The surface that this binder covers on a bacterial S1 RNA-binding domain-containing protein is made mostly of strands and loops, with exposed nonpolar side chains lying among polar and charged ones. The binder is a 63-residue miniprotein of three helices, and it lays the first and third against that surface.

Target sequence: MISKVTWNELKNILKKGSLIEGVIKKHEAYGVFVDIGYNFEGLIQITDFKDSGVMTPNEYPAIGEKVEAVVLGFKENNQQIWLGVKNSQIRAAKNNL

Starting binder sequence: MEESLEELARKISDALNDSDGESETYYKLMEELEKQLNSPEVSEELKEEFREFIKALKKKIEQ

The two are predicted to dock like this:
């Protein structure tokens, strides 16, 4: 079941720097879309998987796989939650718990 | 003036993600990315990662 919110409400719920769980929804050449439990989706771009280099599409987590990701910010143009899964980002978010 | 490989990759990703992205912007950014990959400063491992990324992008756009 998807929680329905406005974009502004979602930005107040999902704080920059917080760790959230999602499910890989779709693969694109430039990243993966993530079902984050709301009526807006998350996006992990190929530049937000590794601390060095870029993720290659043949290495993406499978569609349906659960992922833990950090909220990096908000992509206003598309109303998407900008997510990252770099090891340094995950470690920093967990140290704040 | 010089953009890093990562910055170029992000700009290309943004252009495609925006759904109304500009073809000229995409091709210009791709040309710059491929030019920088030919630099002797770029490691073989990094070249391989970006070549796979470029291959996936070209497949998506051309099909």
């Amino acid at each position: 079941m998807i929680s329905k919110v406005t974009w502004n409400e979602l930005k107040n719920i999902l704080k920059k720097g917080s760790l959230i769980e999602g499910v890989i929804k779709k693969h694109e050449a430039y990243g993966v879309f993530v079902d984050i439990g709301y009526n807006f989706e998350g996006l992990i771009q190929i530049t937000d998987f590794k601390d060095s280099g870029v993720m290659t599409p043949n290495e993406y987590p499978a569609i349906g796989e659960k992922v833990e990701a950090v909220v990096l910010g908000f992509k206003e143009n598309n109303q998407q939650i900008w997510l990252g899964v770099k090891n340094s980002q995950i470690r920093a978010a967990k140290n704040n718990l | 003036m010089e953009e890093s490989l990562e910055e170029l990759a992000r700009k290309i990703s943004d252009a495609l993600n925006d759904s109304d992205g500009e073809s000229e912007t995409y091709y210009k950014l791709m040309e710059e990315l491929e030019k920088q990959l030919n630099s002797p400063e770029v490691s073989e491992e990094l070249k391989e990662e970006f070549r796979e990324f470029i291959k996936a992008l070209k497949k998506k756009i051309e099909q």

Everything that follows, structures and outcomes alike, comes from a structure prediction model rather than from measurement, and real binding may differ. Each mutant of the binder is built on and compared with the reference, meaning the best design so far, which at first is the starting sequence.

The first mutant is R10P+K60L. In helix 1, R10 rests on the target's W82, while in helix 3, K60 forms a salt bridge with target E28 and lies against target A29 and Y30. Predicted affinity decreases. The binder can no longer be placed with confidence, so its new contacts are unknown. Proline lacks the backbone NH that a helix needs and leucine cannot pair with a charge, so either could be responsible.

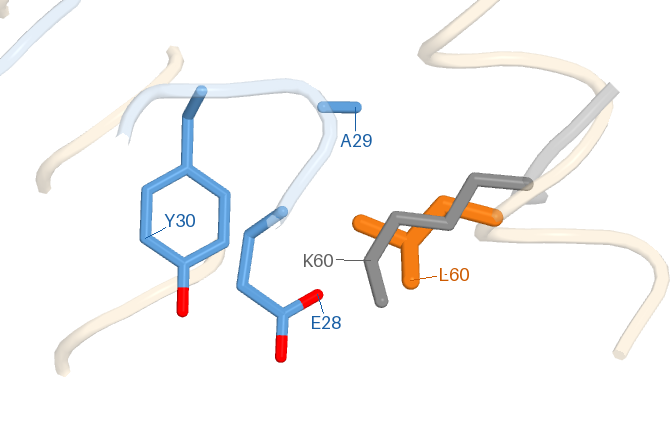
K60L beside target E28, A29 and Y30, with the old side chain gray, the new one orange and the target's residues blue. Here and below, any dashes link polar atoms that lie close in one sampled model; the text counts only contacts that most of the models share.

In S13D+K60H, the same lysine changes along with S13, which hydrogen bonds to the target's Q45 and to the backbone of its Y30. This time predicted affinity decreases sharply, and no reliable pose emerges. Aspartate is larger than serine, is charged and has no hydroxyl to donate a hydrogen bond, so it probably fits poorly, though the histidine may contribute.

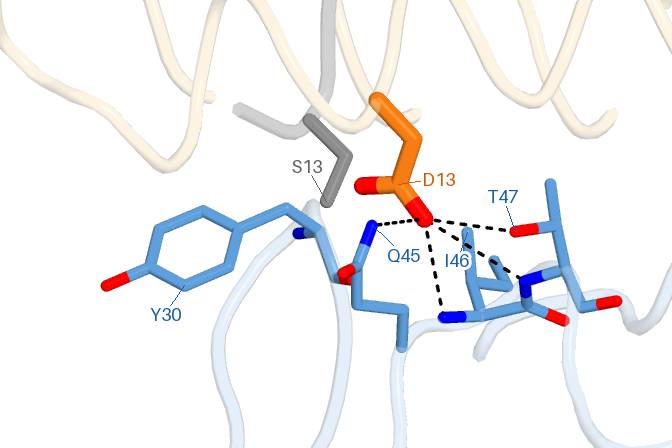
S13D with target Y30, Q45, I46 and T47.

E6A+S13E replaces that serine again, together with E6, which touches target T47 and pairs with target K86. The result is a large decrease in predicted affinity. The binder's position becomes uncertain, plausibly because alanine gives up the salt bridge while glutamate crowds a site close to the target's backbone.

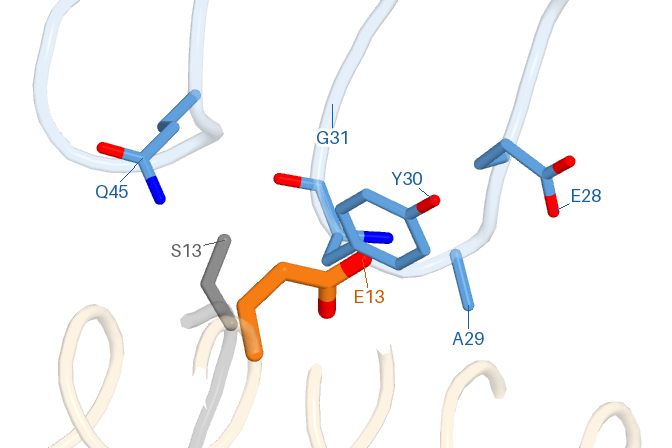
S13E laid onto the reference pose, with target E28, A29, Y30, G31 and Q45.

Further along helix 1 comes D14R+L16I. D14 makes a hydrogen bond to target Q45 and a salt bridge to target K75, and L16 leans on target Y30. Predicted affinity decreases greatly, with no dependable model of the complex. Arginine would face a lysine, likely turning attraction into repulsion, and the branched isoleucine may meet the tyrosine ring less well.

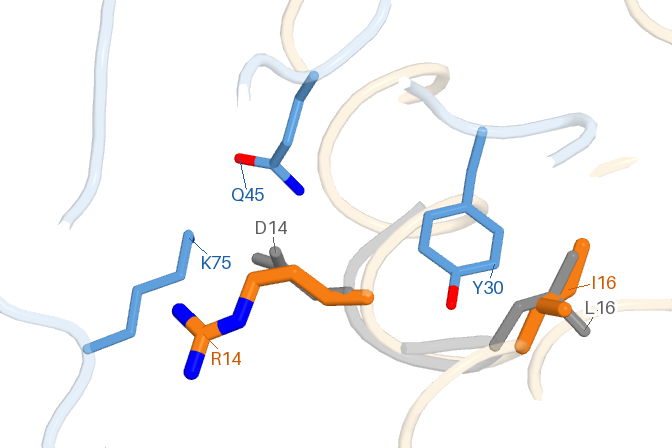
D14R+L16I laid onto the reference pose, with target Y30, Q45 and K75.

E49V+A56P alters helix 3, where E49 pairs with target K50 and hydrogen bonds to the backbone of target V54, and A56 sits against target P57. Here predicted affinity decreases. V49 now packs against target V54, and P56 against target A29, which the binder's K60 no longer touches. The lost polar bonds and a proline inside the helix are both plausible costs.

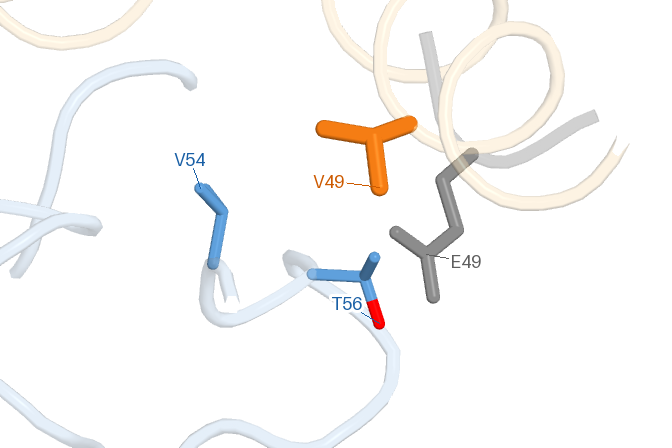
E49V near target V54 and T56, with the old binder laid onto the new pose.

R10E+D14K reverses the charges of the arginine on target W82 and the aspartate bonded to target Q45 and K75. Predicted affinity decreases steeply, and the binder finds no convincing placement. As with D14R, a positive side chain would confront target K75, and E10 may also be repelled by the target's nearby D48.

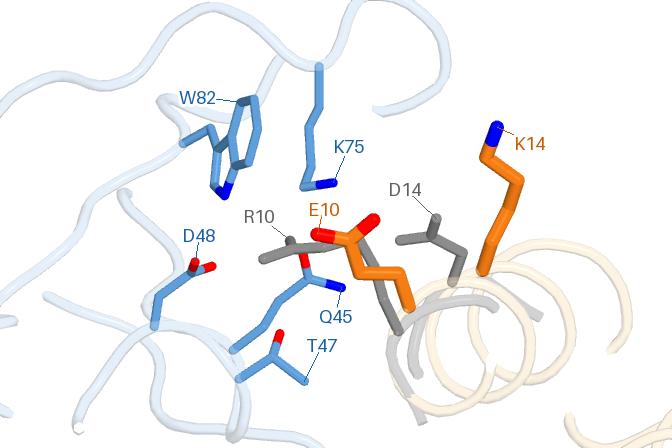
R10E+D14K laid onto the reference pose, with target Q45, T47, D48, K75 and W82.

M1S+E32K changes the binder's first residue and a position in helix 2, neither in steady contact with the target. Predicted affinity increases, and this mutant becomes the reference. The new residues make no steady contact either, so the interface does not explain the gain.

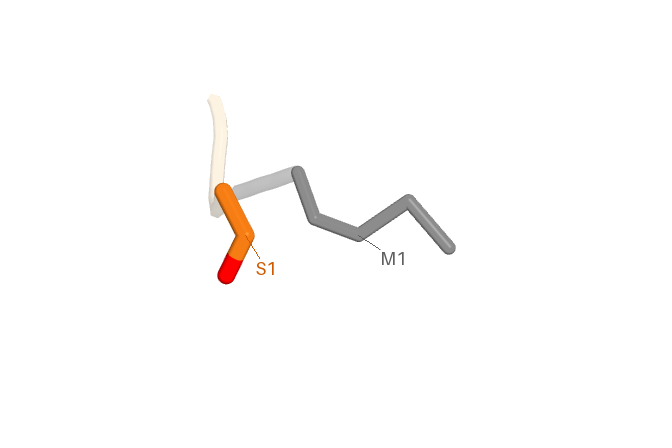
M1S, with no target residue close enough to be drawn.

Next is R10M+L46Q. In the new reference, R10 hydrogen bonds to target T47 and forms a salt bridge with target D48, although the like charge of target K86 is close. L46 only grazes target G53. A large decrease in predicted affinity follows, without a trustworthy pose. Methionine cannot reproduce arginine's polar bonds, which seems a likelier cause than the change to so marginal a leucine.

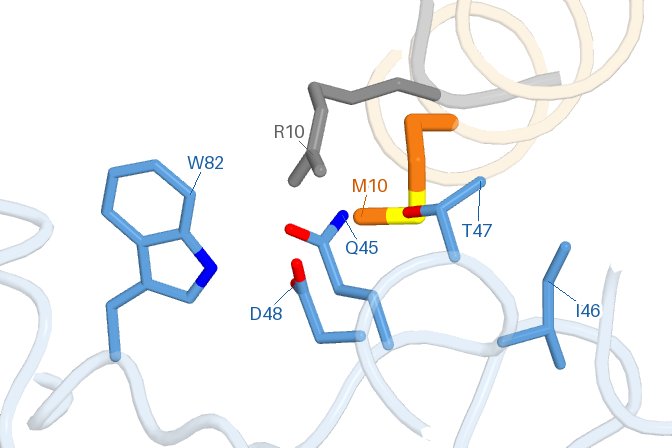
R10M laid onto the reference pose, with target Q45, I46, T47, D48 and W82.

L46E+K60F changes that leucine along with K60, which now pairs with target E28 and touches target A29. Predicted affinity increases, and both mutations are kept. E46 has no steady partner, but F60 spreads across the target's H27, E28, A29 and P57. Elsewhere, the binder's S13 and F53 gain packing while some polar links disappear, including that between its E49 and target K50. A broad ring probably covers this patch better than lysine does, although its effect is not separated from that of L46E.

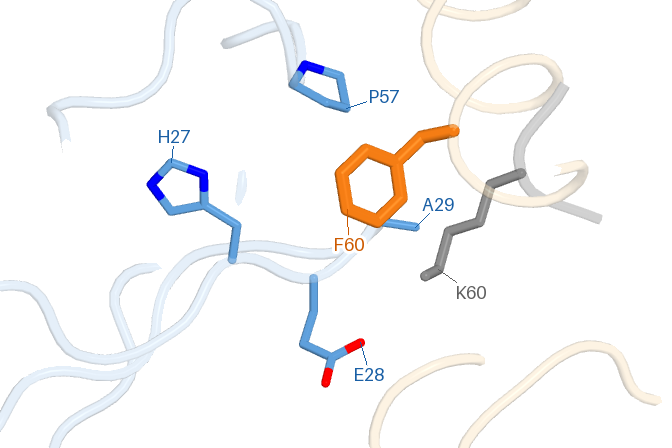
K60F among target H27, E28, A29 and P57, with the old binder laid onto the new pose.

In S13D+L57A, the serine being replaced has its original hydrogen bonds and also nestles against the target's Y30, Q45 and I46, while L57 rests on target A29. Predicted affinity decreases markedly. D13 bonds to the backbone of target I46 in place of serine's partners, and A57 hardly reaches target A29. The rearranged hydrogen bonding and the thinner nonpolar contact may both count against it.

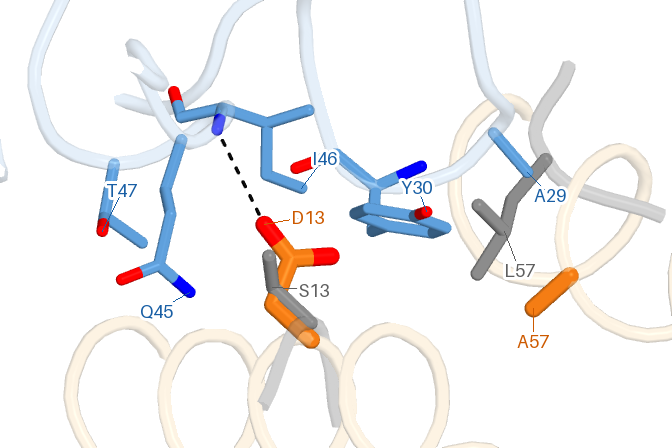
S13D+L57A with target A29, Y30, Q45, I46 and T47.

L16N+F53Y makes nonpolar side chains more polar: L16 lies on target Y30, and F53 on target I46, V54 and T56. Again there is a large decrease in predicted affinity. N16 still meets target Y30, but Y53 retains only target I46. The added hydroxyl may be hard to accommodate there, and asparagine offers an aromatic ring less nonpolar surface than leucine does.

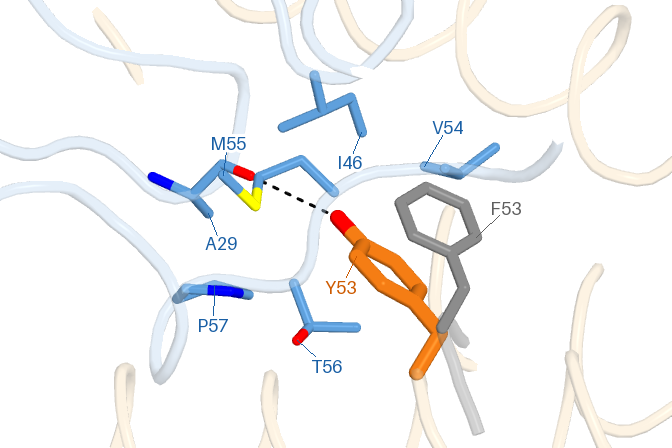
F53Y with target A29, I46, V54, M55, T56 and P57.

S4T+F50Y+A56D involves a loop serine with no steady target contact, a phenylalanine on target V54 and an alanine now touching target T56. With these mutations predicted affinity increases, and all three pass into the reference. T4 and Y50 behave much like their predecessors, whereas D56 adds hydrogen bonds to the target's T56 and N58. The binder's R10 and E49 also regain bonds to target T47 and V54, respectively. Aspartate readily accepts hydrogen bonds from hydroxyl and amide groups, making it a likely contributor, though it is not tested alone.

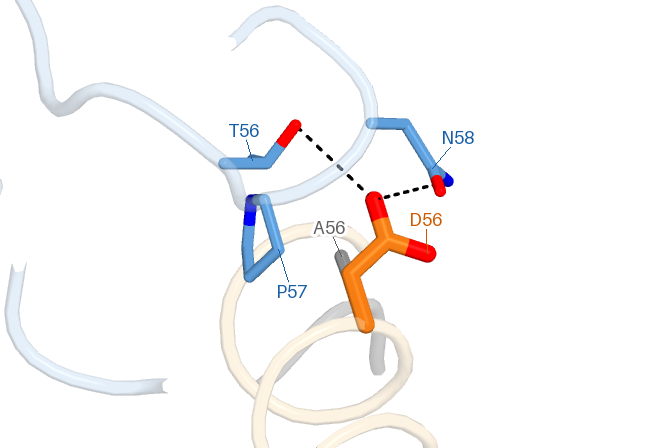
A56D with target T56, P57 and N58.

D18A+F53D replaces an aspartate that just brushes target N78 and the ring that covers target I46, V54 and T56. Predicted affinity decreases heavily, leaving the pose unresolved. Burying a charge against isoleucine and valine is costly, so this result, like the mutant containing F53Y, suggests that binder position 53 needs to be nonpolar.

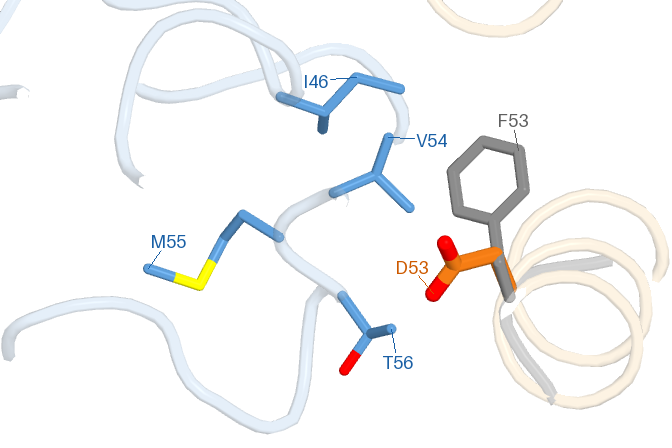
F53D laid onto the reference pose, with target I46, V54, M55 and T56.

S13P+D56N changes the serine bonded to target Y30 and Q45 and the aspartate bonded to target T56 and N58. Predicted affinity decreases by a wide margin. P13 merely touches target Q45, and N56 target T56, with the hydrogen bonds gone. The salt bridges from the binder's E6 and R10 vanish too, suggesting that proline disturbs how helix 1 sits.

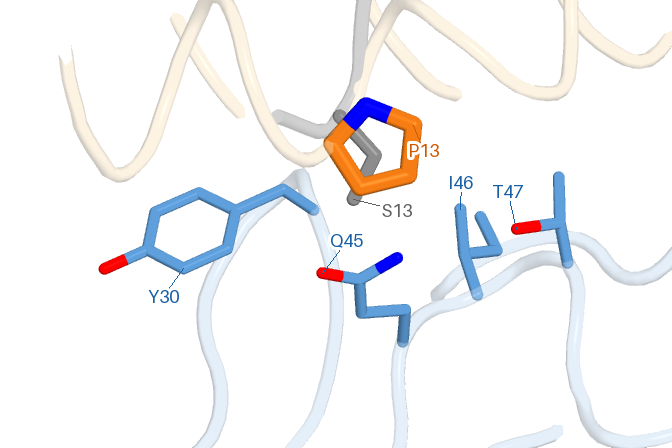
S13P with target Y30, Q45, I46 and T47.

In L16V+E22P+F60Y, the leucine lies on target Y30, the loop glutamate has no steady partner, and the phenylalanine spans target H27, E28, A29 and P57. The combination strongly decreases predicted affinity. V16 still touches target Y30, and P22 stays off the interface. Y60 hydrogen bonds to target E28 and meets target Y30 but leaves target H27 and P57. The new bond may not repay the shifted packing, and the shorter valine or stiffer loop could add to the loss.

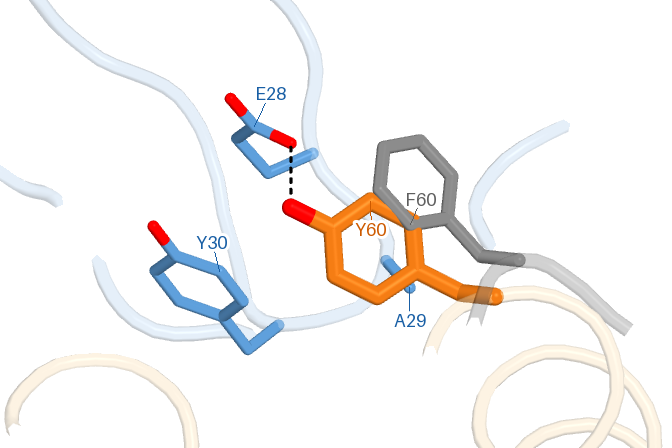
F60Y by target E28, A29 and Y30, with the old binder laid onto the new pose.

E45K+I61L falls within helix 3, where E45 makes no lasting target contact and I61 touches target A29. Predicted affinity increases, so the reference takes on both mutations. K45 likewise has no partner, L61 stays on target A29, and no contact is gained elsewhere. The contacts offer no explanation, though leucine's greater preference for helices may help.

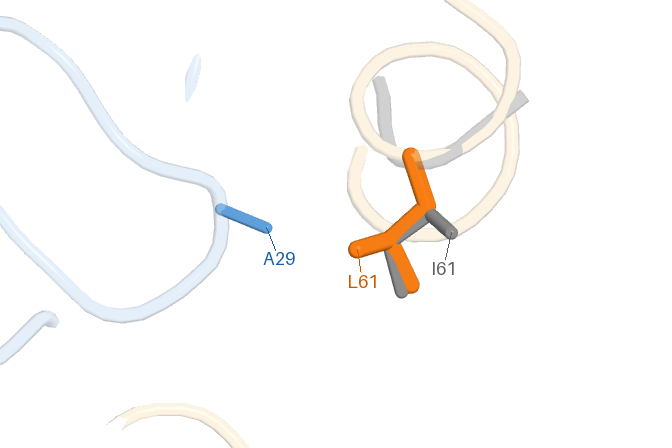
I61L beside target A29.

S13I+N17T alters neighbors on one face of helix 1. Both touch target Y30, with S13 bonding to its backbone and to target Q45, and N17 bonding to target Q80. Predicted affinity decreases sharply. I13 packs against the target's Y30, Q45 and I46 without hydrogen bonds, while T17 trades target Q80 for bonds to target Q45 and N78. The binder's D56 also loses hold of target T56. Extra bulk apparently does not make up for the original polar fit.

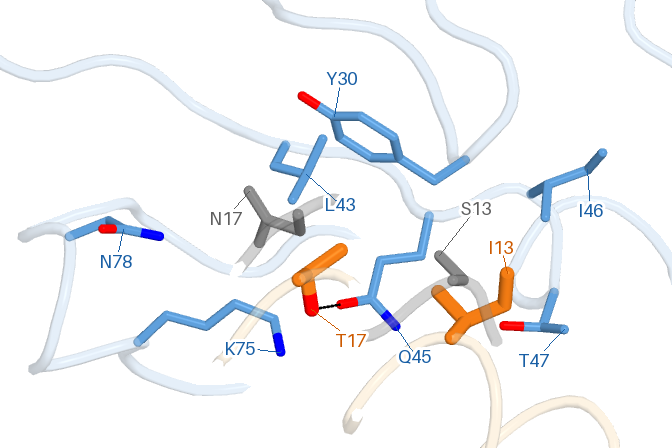
S13I+N17T with target Y30, L43, Q45, I46, T47, K75 and N78.

D20N+L57I+L61V replaces a loop aspartate near the like-charged target E28, along with the leucines on target A29. The outcome is a large decrease in predicted affinity. N20 removes the close approach of like charges and I57 keeps its contact, but V61 no longer reaches the target, and the binder's D56 parts from target T56. Isoleucine and valine branch next to the backbone and may unsettle this end of helix 3, outweighing any electrostatic relief.

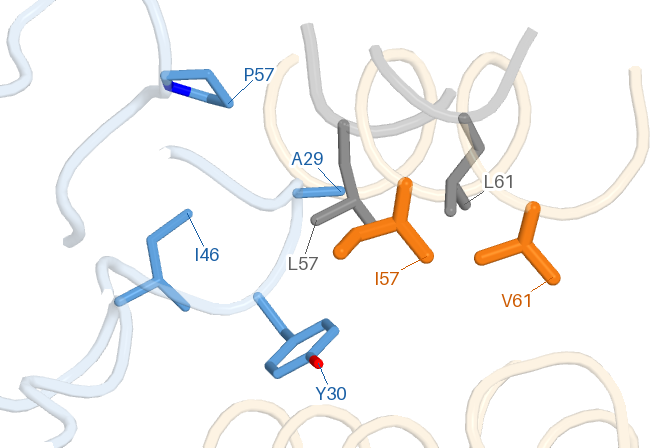
L57I+L61V with target A29, Y30, I46 and P57.

The best design overall is therefore the reference carrying M1S+S4T+E32K+E45K+L46E+F50Y+A56D+K60F+I61L. Its predicted affinity is far higher than that of the starting binder, and its interface is modelled with confidence.

Final binder sequence: SEETLEELARKISDALNDSDGESETYYKLMEKLEKQLNSPEVSEKEKEEYREFIKDLKKFLEQ

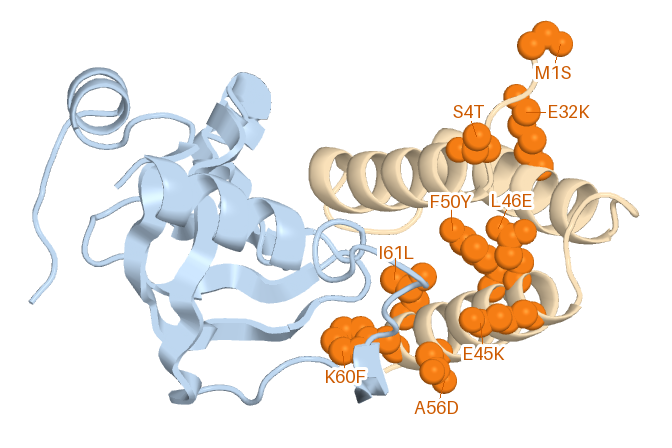
The whole final complex, with the target pale blue, the binder pale orange and the side chains that differ from the start as orange spheres.

Against this target, the predictions favor a mostly polar face on helix 1. Its charges complement the surface, with E6 opposite target K86, R10 opposite target D48 and D14 opposite target K75. Binder position 13 appears to need a small hydroxyl side chain that can bond to target Q45 and the backbone of target Y30. Beside it, L16 and N17 cover that tyrosine, with N17 also bonding to target Q80.

On helix 3, they favor mostly nonpolar packing: an aromatic ring at position 50 on target V54, phenylalanine at 53 on target I46 and V54, leucines at 57 and 61 on target A29, and phenylalanine at 60 across target H27, E28, A29 and P57. Aspartate at 56 supplies hydrogen bonds to target T56 and N58. Because every mutant combines mutations, these assignments remain inferences. With that limit, the predictions argue against proline in either contact helix, reversed charges at binder positions 10 and 14, larger residues at 13, added polarity at 53, and shorter side chains at 16, 57 and 61.